Engineer: Which surface does this minibinder cover on its target, a putative heme iron utilization protein from Rhodospirillales?

The target sequence is MNERSEGTAAATLPGNNRTALRRVTRAARKAALATSQAGDQGGRPYVSLVALAFDHDLSPILLLSRLADHTRNLLADSRAALLLDGTDGYANPQTGPRVTLTGSVAEDADPRLRRRFLARHPGASLYAGFGDFAIWRMNVERAHFVGGFGRAVWFDAPLVAPEETAFMVGAEESALAEINDSHPDLLDALARRGGGEPSSGWRLVGIDPDGCELEAGESVLRLAFEQPPAAERSALSCLQSLVASQST

The binder starts as GDEAIDALLAQDTAEAMAKITAPFNQIADSSDDDPDLSPEQRSLKRRIKKALENGGDEKELKKLFRDYFKLR

Analyst: It covers mostly loops and neighboring helices, around target residues Leu63 to His70 and Leu126 to Phe133. The binder's second helix bridges these stretches, and its fourth lies against target Phe130. All structures and binding outcomes here come from computational prediction, not measurement. Each variant is compared with the parent sequence, the best design up to that point.

Engineer: What does Tyr68Met do in the binder's fourth helix?

Analyst: The tyrosine touches target Leu67 and Phe130 and hydrogen-bonds to Asp132. Predicted affinity decreases. The variant cannot be placed reliably, perhaps because this parent depends on the ring and its hydroxyl.

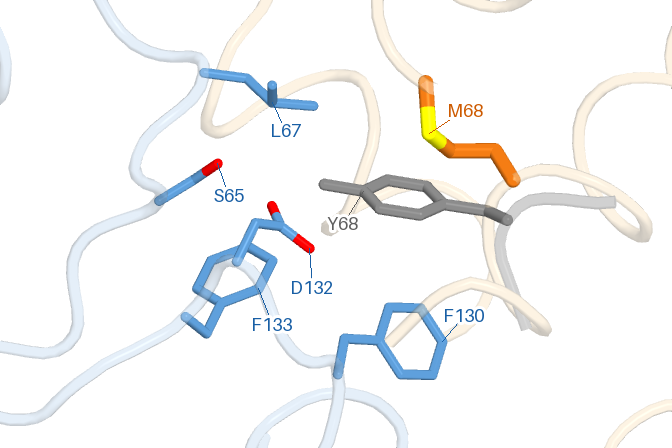
Tyr68Met overlaid on the parent's pose, old side chain gray and new orange, with target Leu67, Phe130 and Asp132 in blue. Here and below, any dashes link polar atoms that lie close in one sampled model; some don't hold up in repeat predictions, and the text doesn't count them.

Engineer: And Ser43Lys, in the third helix?

Analyst: The serine has no consistent target partner. The variant is expected to be a stronger binder and becomes the parent sequence. Lysine finds no partner either, but binder Asp33 and Asp34 engage target Arg72, and binder Gln26 meets target Leu64, suggesting an indirect effect.

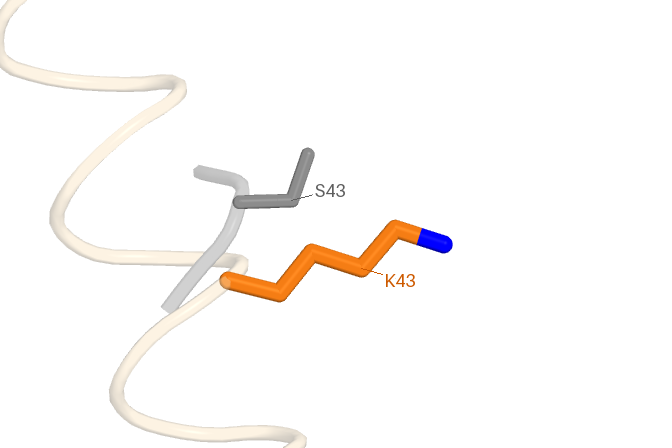
Ser43Lys, with no target residue near enough to draw.

Engineer: How about Pro23Trp in the second helix, with Arg72Ser at the binder's end?

Analyst: The proline nestles against target Tyr127, Phe130 and Phe133, and the arginine shares a backbone hydrogen bond with Phe130. The calculation strongly disfavors the pair and finds no dependable pose. Tryptophan may crowd the aromatic cluster, though either replacement could be responsible.

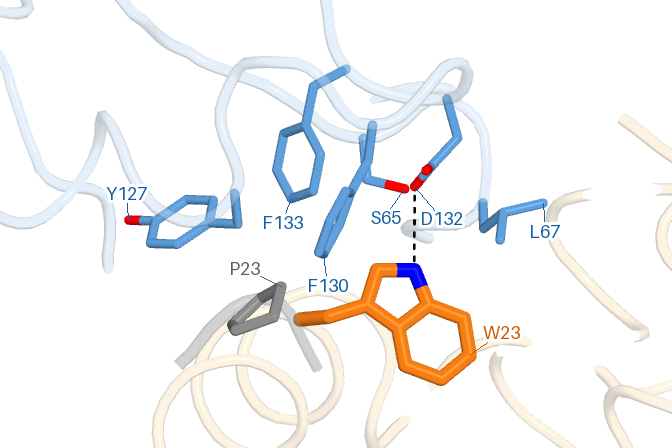
Pro23Trp with target Tyr127, Phe130 and Phe133.

Engineer: What about Ala22Arg in that helix, plus Ser30Arg in the following loop?

Analyst: The alanine rests on target Tyr127, while the serine grazes target Leu67 and Asp69. Predicted affinity decreases sharply, and the placement becomes uncertain. One or both sites may lack room for a long, charged side chain.

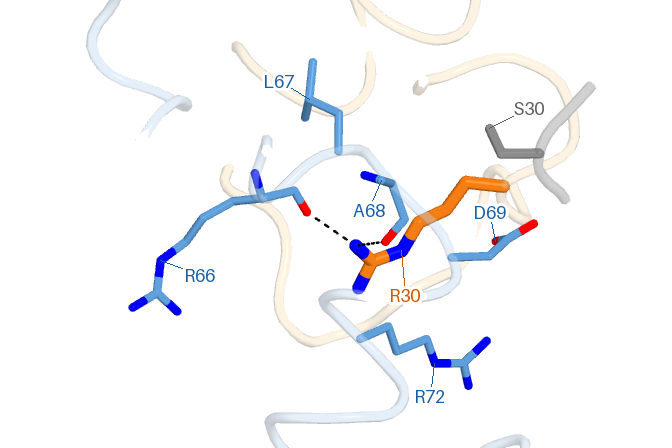
Ser30Arg with target Leu67, Asp69 and Arg72.

Engineer: How does Tyr68Met fare with Lys43 in the binder?

Analyst: In this parent, the tyrosine makes no lasting target contact. Predicted affinity increases, and Met68 is carried forward. It lies against target Phe130, while binder Asp36 forms a salt bridge with target Arg72 as binder Asp33 lets go. Plausibly, the tyrosine is expendable once it no longer holds target Asp132, so the same replacement has opposite effects in different backgrounds.

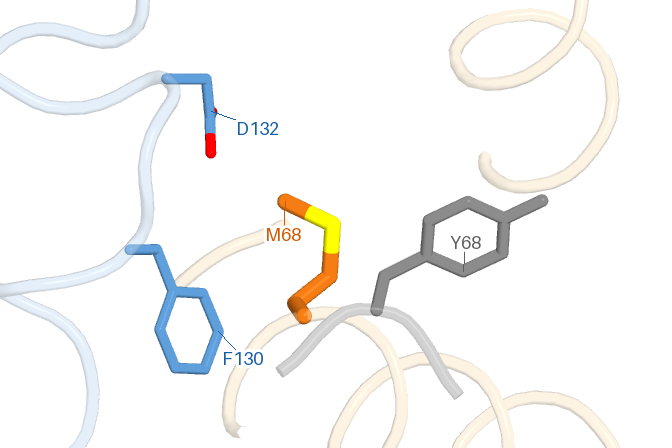
Tyr68Met with target Phe130 and Asp132.

Engineer: Suppose the fourth helix takes Phe65Ile and Met68Tyr.

Analyst: Both existing residues lean on target Phe130. This variant is expected to be a much weaker binder. No convincing complex emerges, possibly because the packing around that ring changes in two places at once.

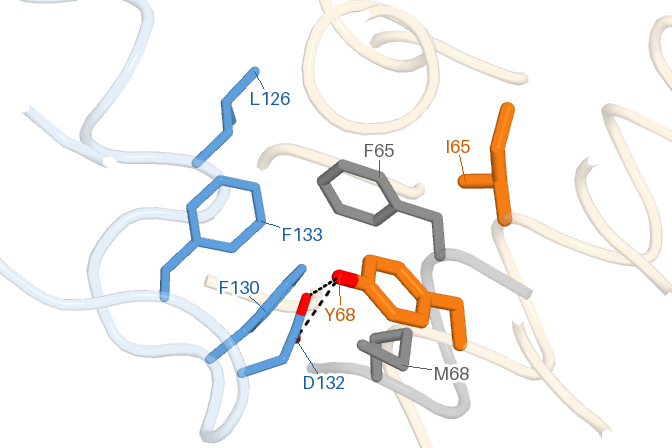
Phe65Ile and Met68Tyr with target Leu126, Phe130 and Asp132.

Engineer: What follows from Gln26Met in the second helix, with Ser30Tyr?

Analyst: The glutamine hydrogen-bonds to target His70 and the backbone of target Leu63 and Ser65; the serine touches target Ala68 and Asp69. The pair is heavily disfavored by the calculation. Tyrosine bonds to target Asp69 and Asn73, but methionine only skims target Ala68 and His70, and binder Lys19 loses its salt bridge to target Glu218. Losing the amide's hydrogen bonds probably contributes.

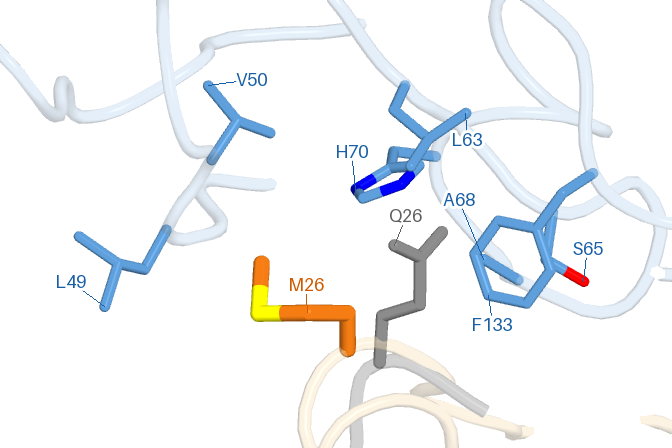
Gln26Met with target Leu63, Ser65 and His70.

Engineer: And Arg72Leu alone, at the binder's end?

Analyst: The arginine sits against target Gly129. Predicted affinity decreases greatly. Leucine meets target Phe130 instead, and distant contacts disappear, including binder Asp36's salt bridge to target Arg72. The terminal residue may influence how the whole binder sits.

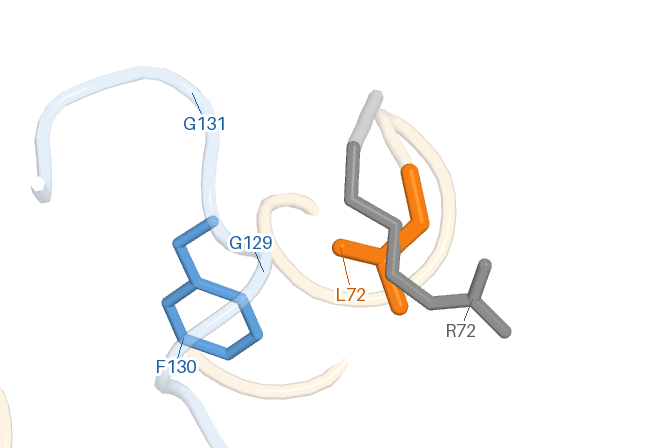
Arg72Leu with target Gly129, Phe130 and Gly131.

Engineer: What of the loop replacements Thr13Asp and Ser30Ala?

Analyst: The threonine has no regular target contact, while the serine adjoins target Ala68 and Asp69. A far weaker binder is expected, with no trustworthy pose. The added charge or lost hydroxyls might unsettle the loops, but their effects cannot be separated.

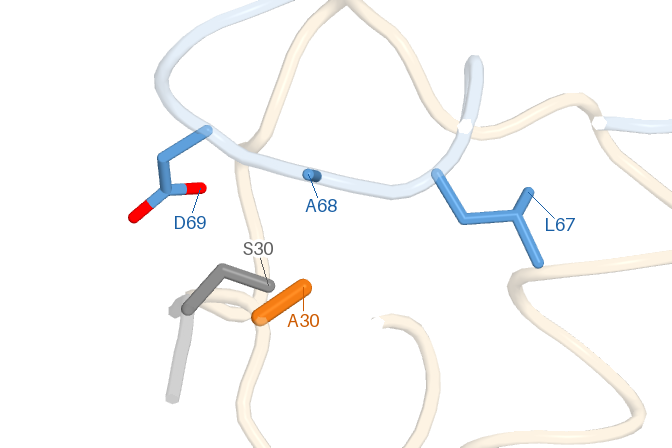
Ser30Ala overlaid on the parent's pose, with target Leu67, Ala68 and Asp69.

Engineer: How does Asp29Phe do, in the loop after the second helix?

Analyst: The aspartate only brushes target Tyr46. The calculation strongly disfavors the replacement and cannot settle on a placement. That faint contact does not explain so large a change.

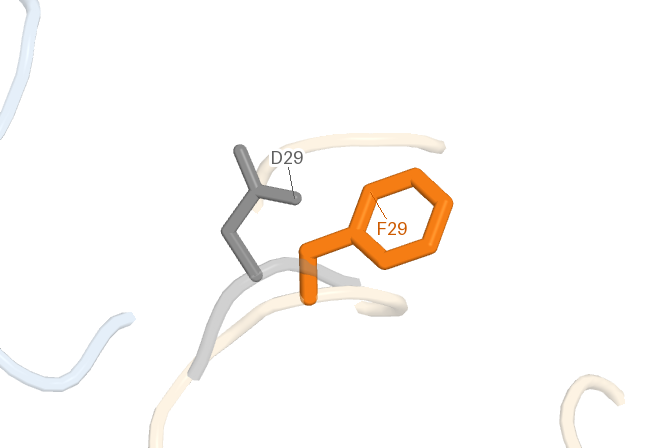
Asp29Phe overlaid on the parent's pose, with no target residue near enough to draw.

Engineer: What happens with Gln26Tyr?

Analyst: The glutamine holds its hydrogen bonds to target Leu63, Ser65 and His70. With tyrosine, predicted affinity decreases steeply. The new side chain bonds to target Tyr127 and touches Phe133, but these aromatic contacts apparently cannot substitute for an amide that pairs with the target's backbone.

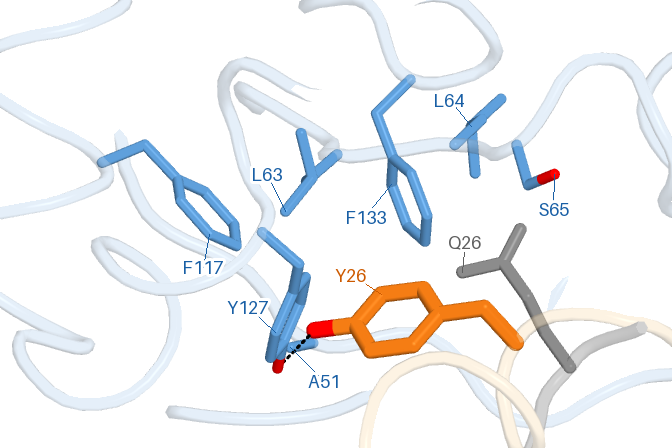
Gln26Tyr with target Leu63, Ser65, Tyr127 and Phe133.

Engineer: And Phe69Leu in the fourth helix, together with Arg72Tyr?

Analyst: The phenylalanine contacts target Phe130, and the arginine target Gly129. Predicted affinity is essentially unchanged, so the parent sequence stays. Leucine still reaches Phe130, and tyrosine touches both target residues. Preserved nonpolar coverage may suffice, or the replacements may offset each other.

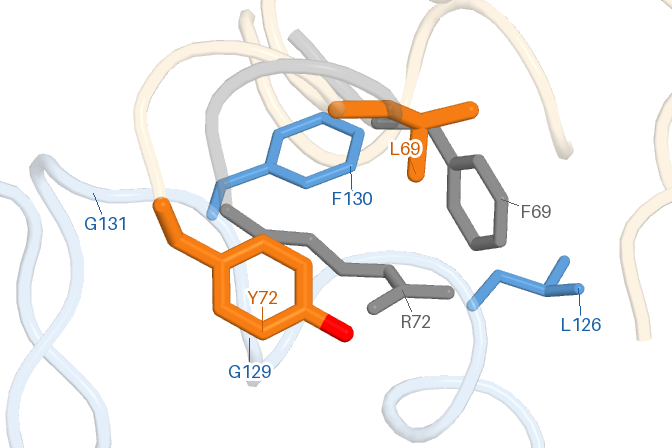
Phe69Leu and Arg72Tyr with target Gly129 and Phe130.

Engineer: What does Pro23Leu do by itself?

Analyst: The proline fits against target Tyr127, Phe130 and Phe133. The variant is expected to be a much weaker binder, and its position is unresolved. Since leucine is also nonpolar, proline's compact shape probably matters, which fits the tryptophan variant too.

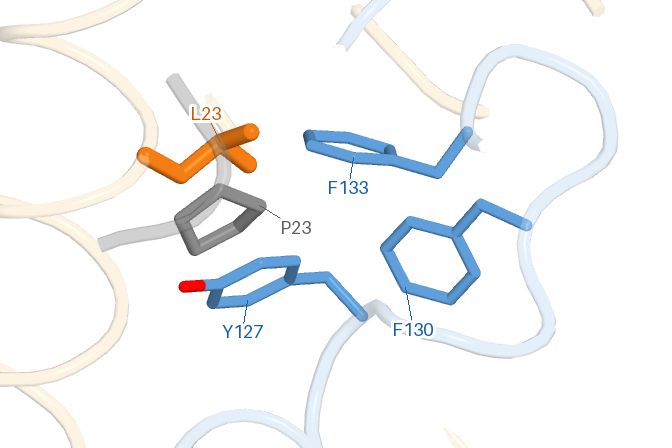
Pro23Leu with target Tyr127, Phe130 and Phe133.

Engineer: How about Gln26Trp?

Analyst: The glutamine links target His70 with the nearby target backbone. Tryptophan is strongly disfavored by the calculation, leaving no credible pose. Its indole can donate a hydrogen bond but lacks the amide's accepting oxygen, and it may be too bulky.

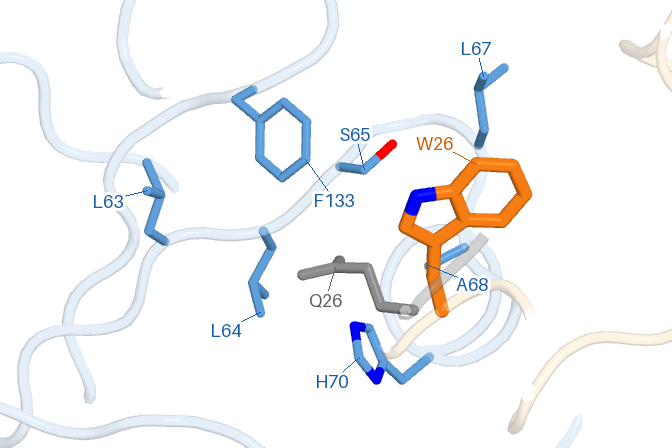
Gln26Trp with target Leu63, Ser65 and His70.

Engineer: What if Gln26Tyr comes with Met68Tyr?

Analyst: The glutamine makes those same bonds, and the methionine rests on target Phe130. Predicted affinity decreases by a wide margin. Binder Tyr26 again turns to target Tyr127 and Phe133, while binder Tyr68 touches target Phe130 and bonds to Asp132. That bond seemingly cannot make up for the glutamine's network.

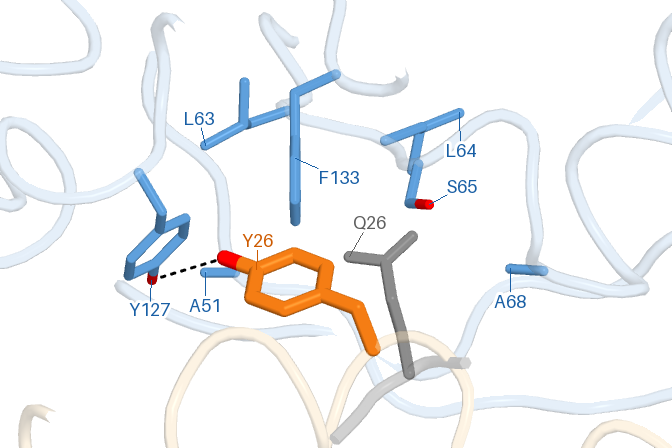
Gln26Tyr with target Leu63, Ala68, Tyr127 and Phe133.

Engineer: And Thr13Ser in its loop, with Phe65Tyr in the fourth helix?

Analyst: The threonine lacks a stable target partner, and the phenylalanine lies against target Phe130. The calculation favors this pair, and both enter the parent sequence. Serine gains no partner and tyrosine keeps the Phe130 contact, so the contacts neither explain the gain nor assign it to one replacement.

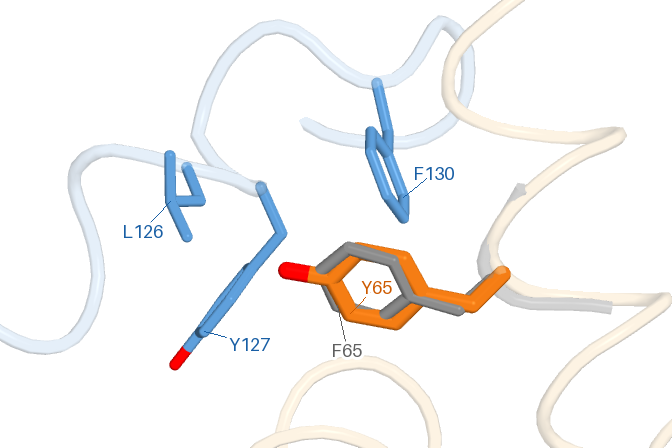
Phe65Tyr with target Leu126, Tyr127 and Phe130.

Engineer: What about Ile48Leu in the third helix, with Arg72Tyr?

Analyst: The isoleucine just reaches target Leu67, and the arginine now covers target Gly129 and Phe130. A far weaker binder is expected, without a reliable placement. A terminal tyrosine is tolerated alongside Phe69Leu in the earlier parent, so altered helix packing or the different background may be involved.

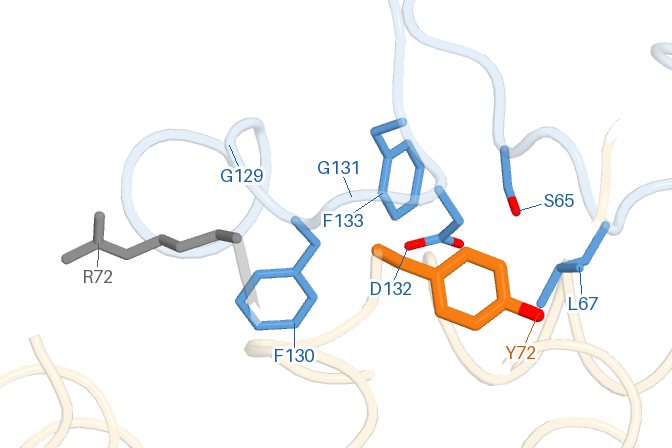
Arg72Tyr overlaid on the parent's pose, with target Gly129, Phe130 and Asp132.

Engineer: How does Leu8Val fare, in the first helix?

Analyst: The leucine makes glancing contact with target Leu126. Predicted affinity decreases. Valine touches that residue just as lightly, so the cause may be its lower preference for helices.

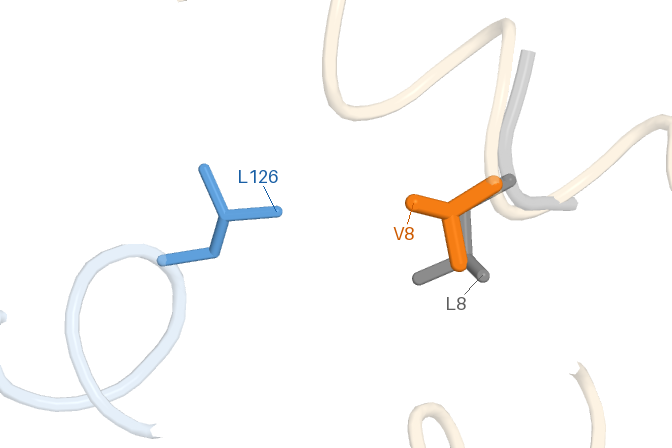
Leu8Val with target Leu126.

Engineer: Which design ranks highest overall?

Analyst: The one carrying Thr13Ser, Ser43Lys, Phe65Tyr and Tyr68Met. It has a confidently modelled interface and is expected to be a much stronger binder than the start.

Its sequence is GDEAIDALLAQDSAEAMAKITAPFNQIADSSDDDPDLSPEQRKLKRRIKKALENGGDEKELKKLYRDMFKLR

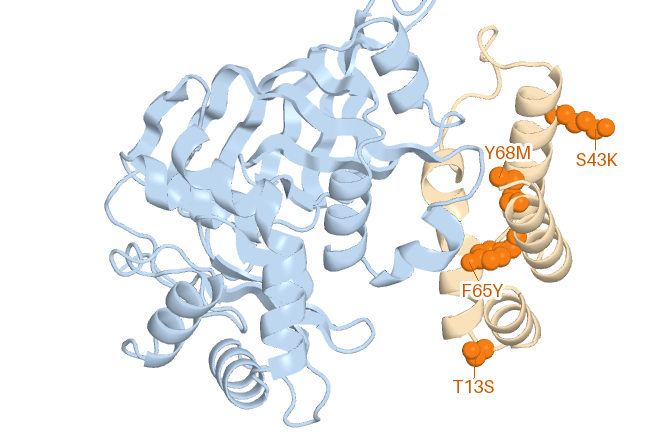
The final complex, target pale blue and binder pale orange, with side chains that differ from the start as orange spheres.

Engineer: What does this target want from a binder?

Analyst: On the binder's second helix, the predictions favor Gln26, whose amide bonds to the target backbone and His70, and compact Pro23 against target Tyr127, Phe130 and Phe133. Around target Phe130, they favor aromatic or nonpolar side chains, here binder Tyr65, Met68 and Phe69, followed by the terminal arginine. They also prefer lysine at binder position 43, outside the interface.

In the best model, binder Ile27, Leu37 and Leu44 surround target Leu67. Binder Lys19, Asp34 and Lys45 form salt bridges with target Glu218, Arg72 and Asp69, respectively, though no variant probes these six positions.

The predictions argue against aromatic residues at binder positions 26 and 29, bulkier residues at 23, leucine at 72 and valine at 8. Keeping binder Ala22 and Ser30 also looks prudent, although that evidence comes only from paired replacements.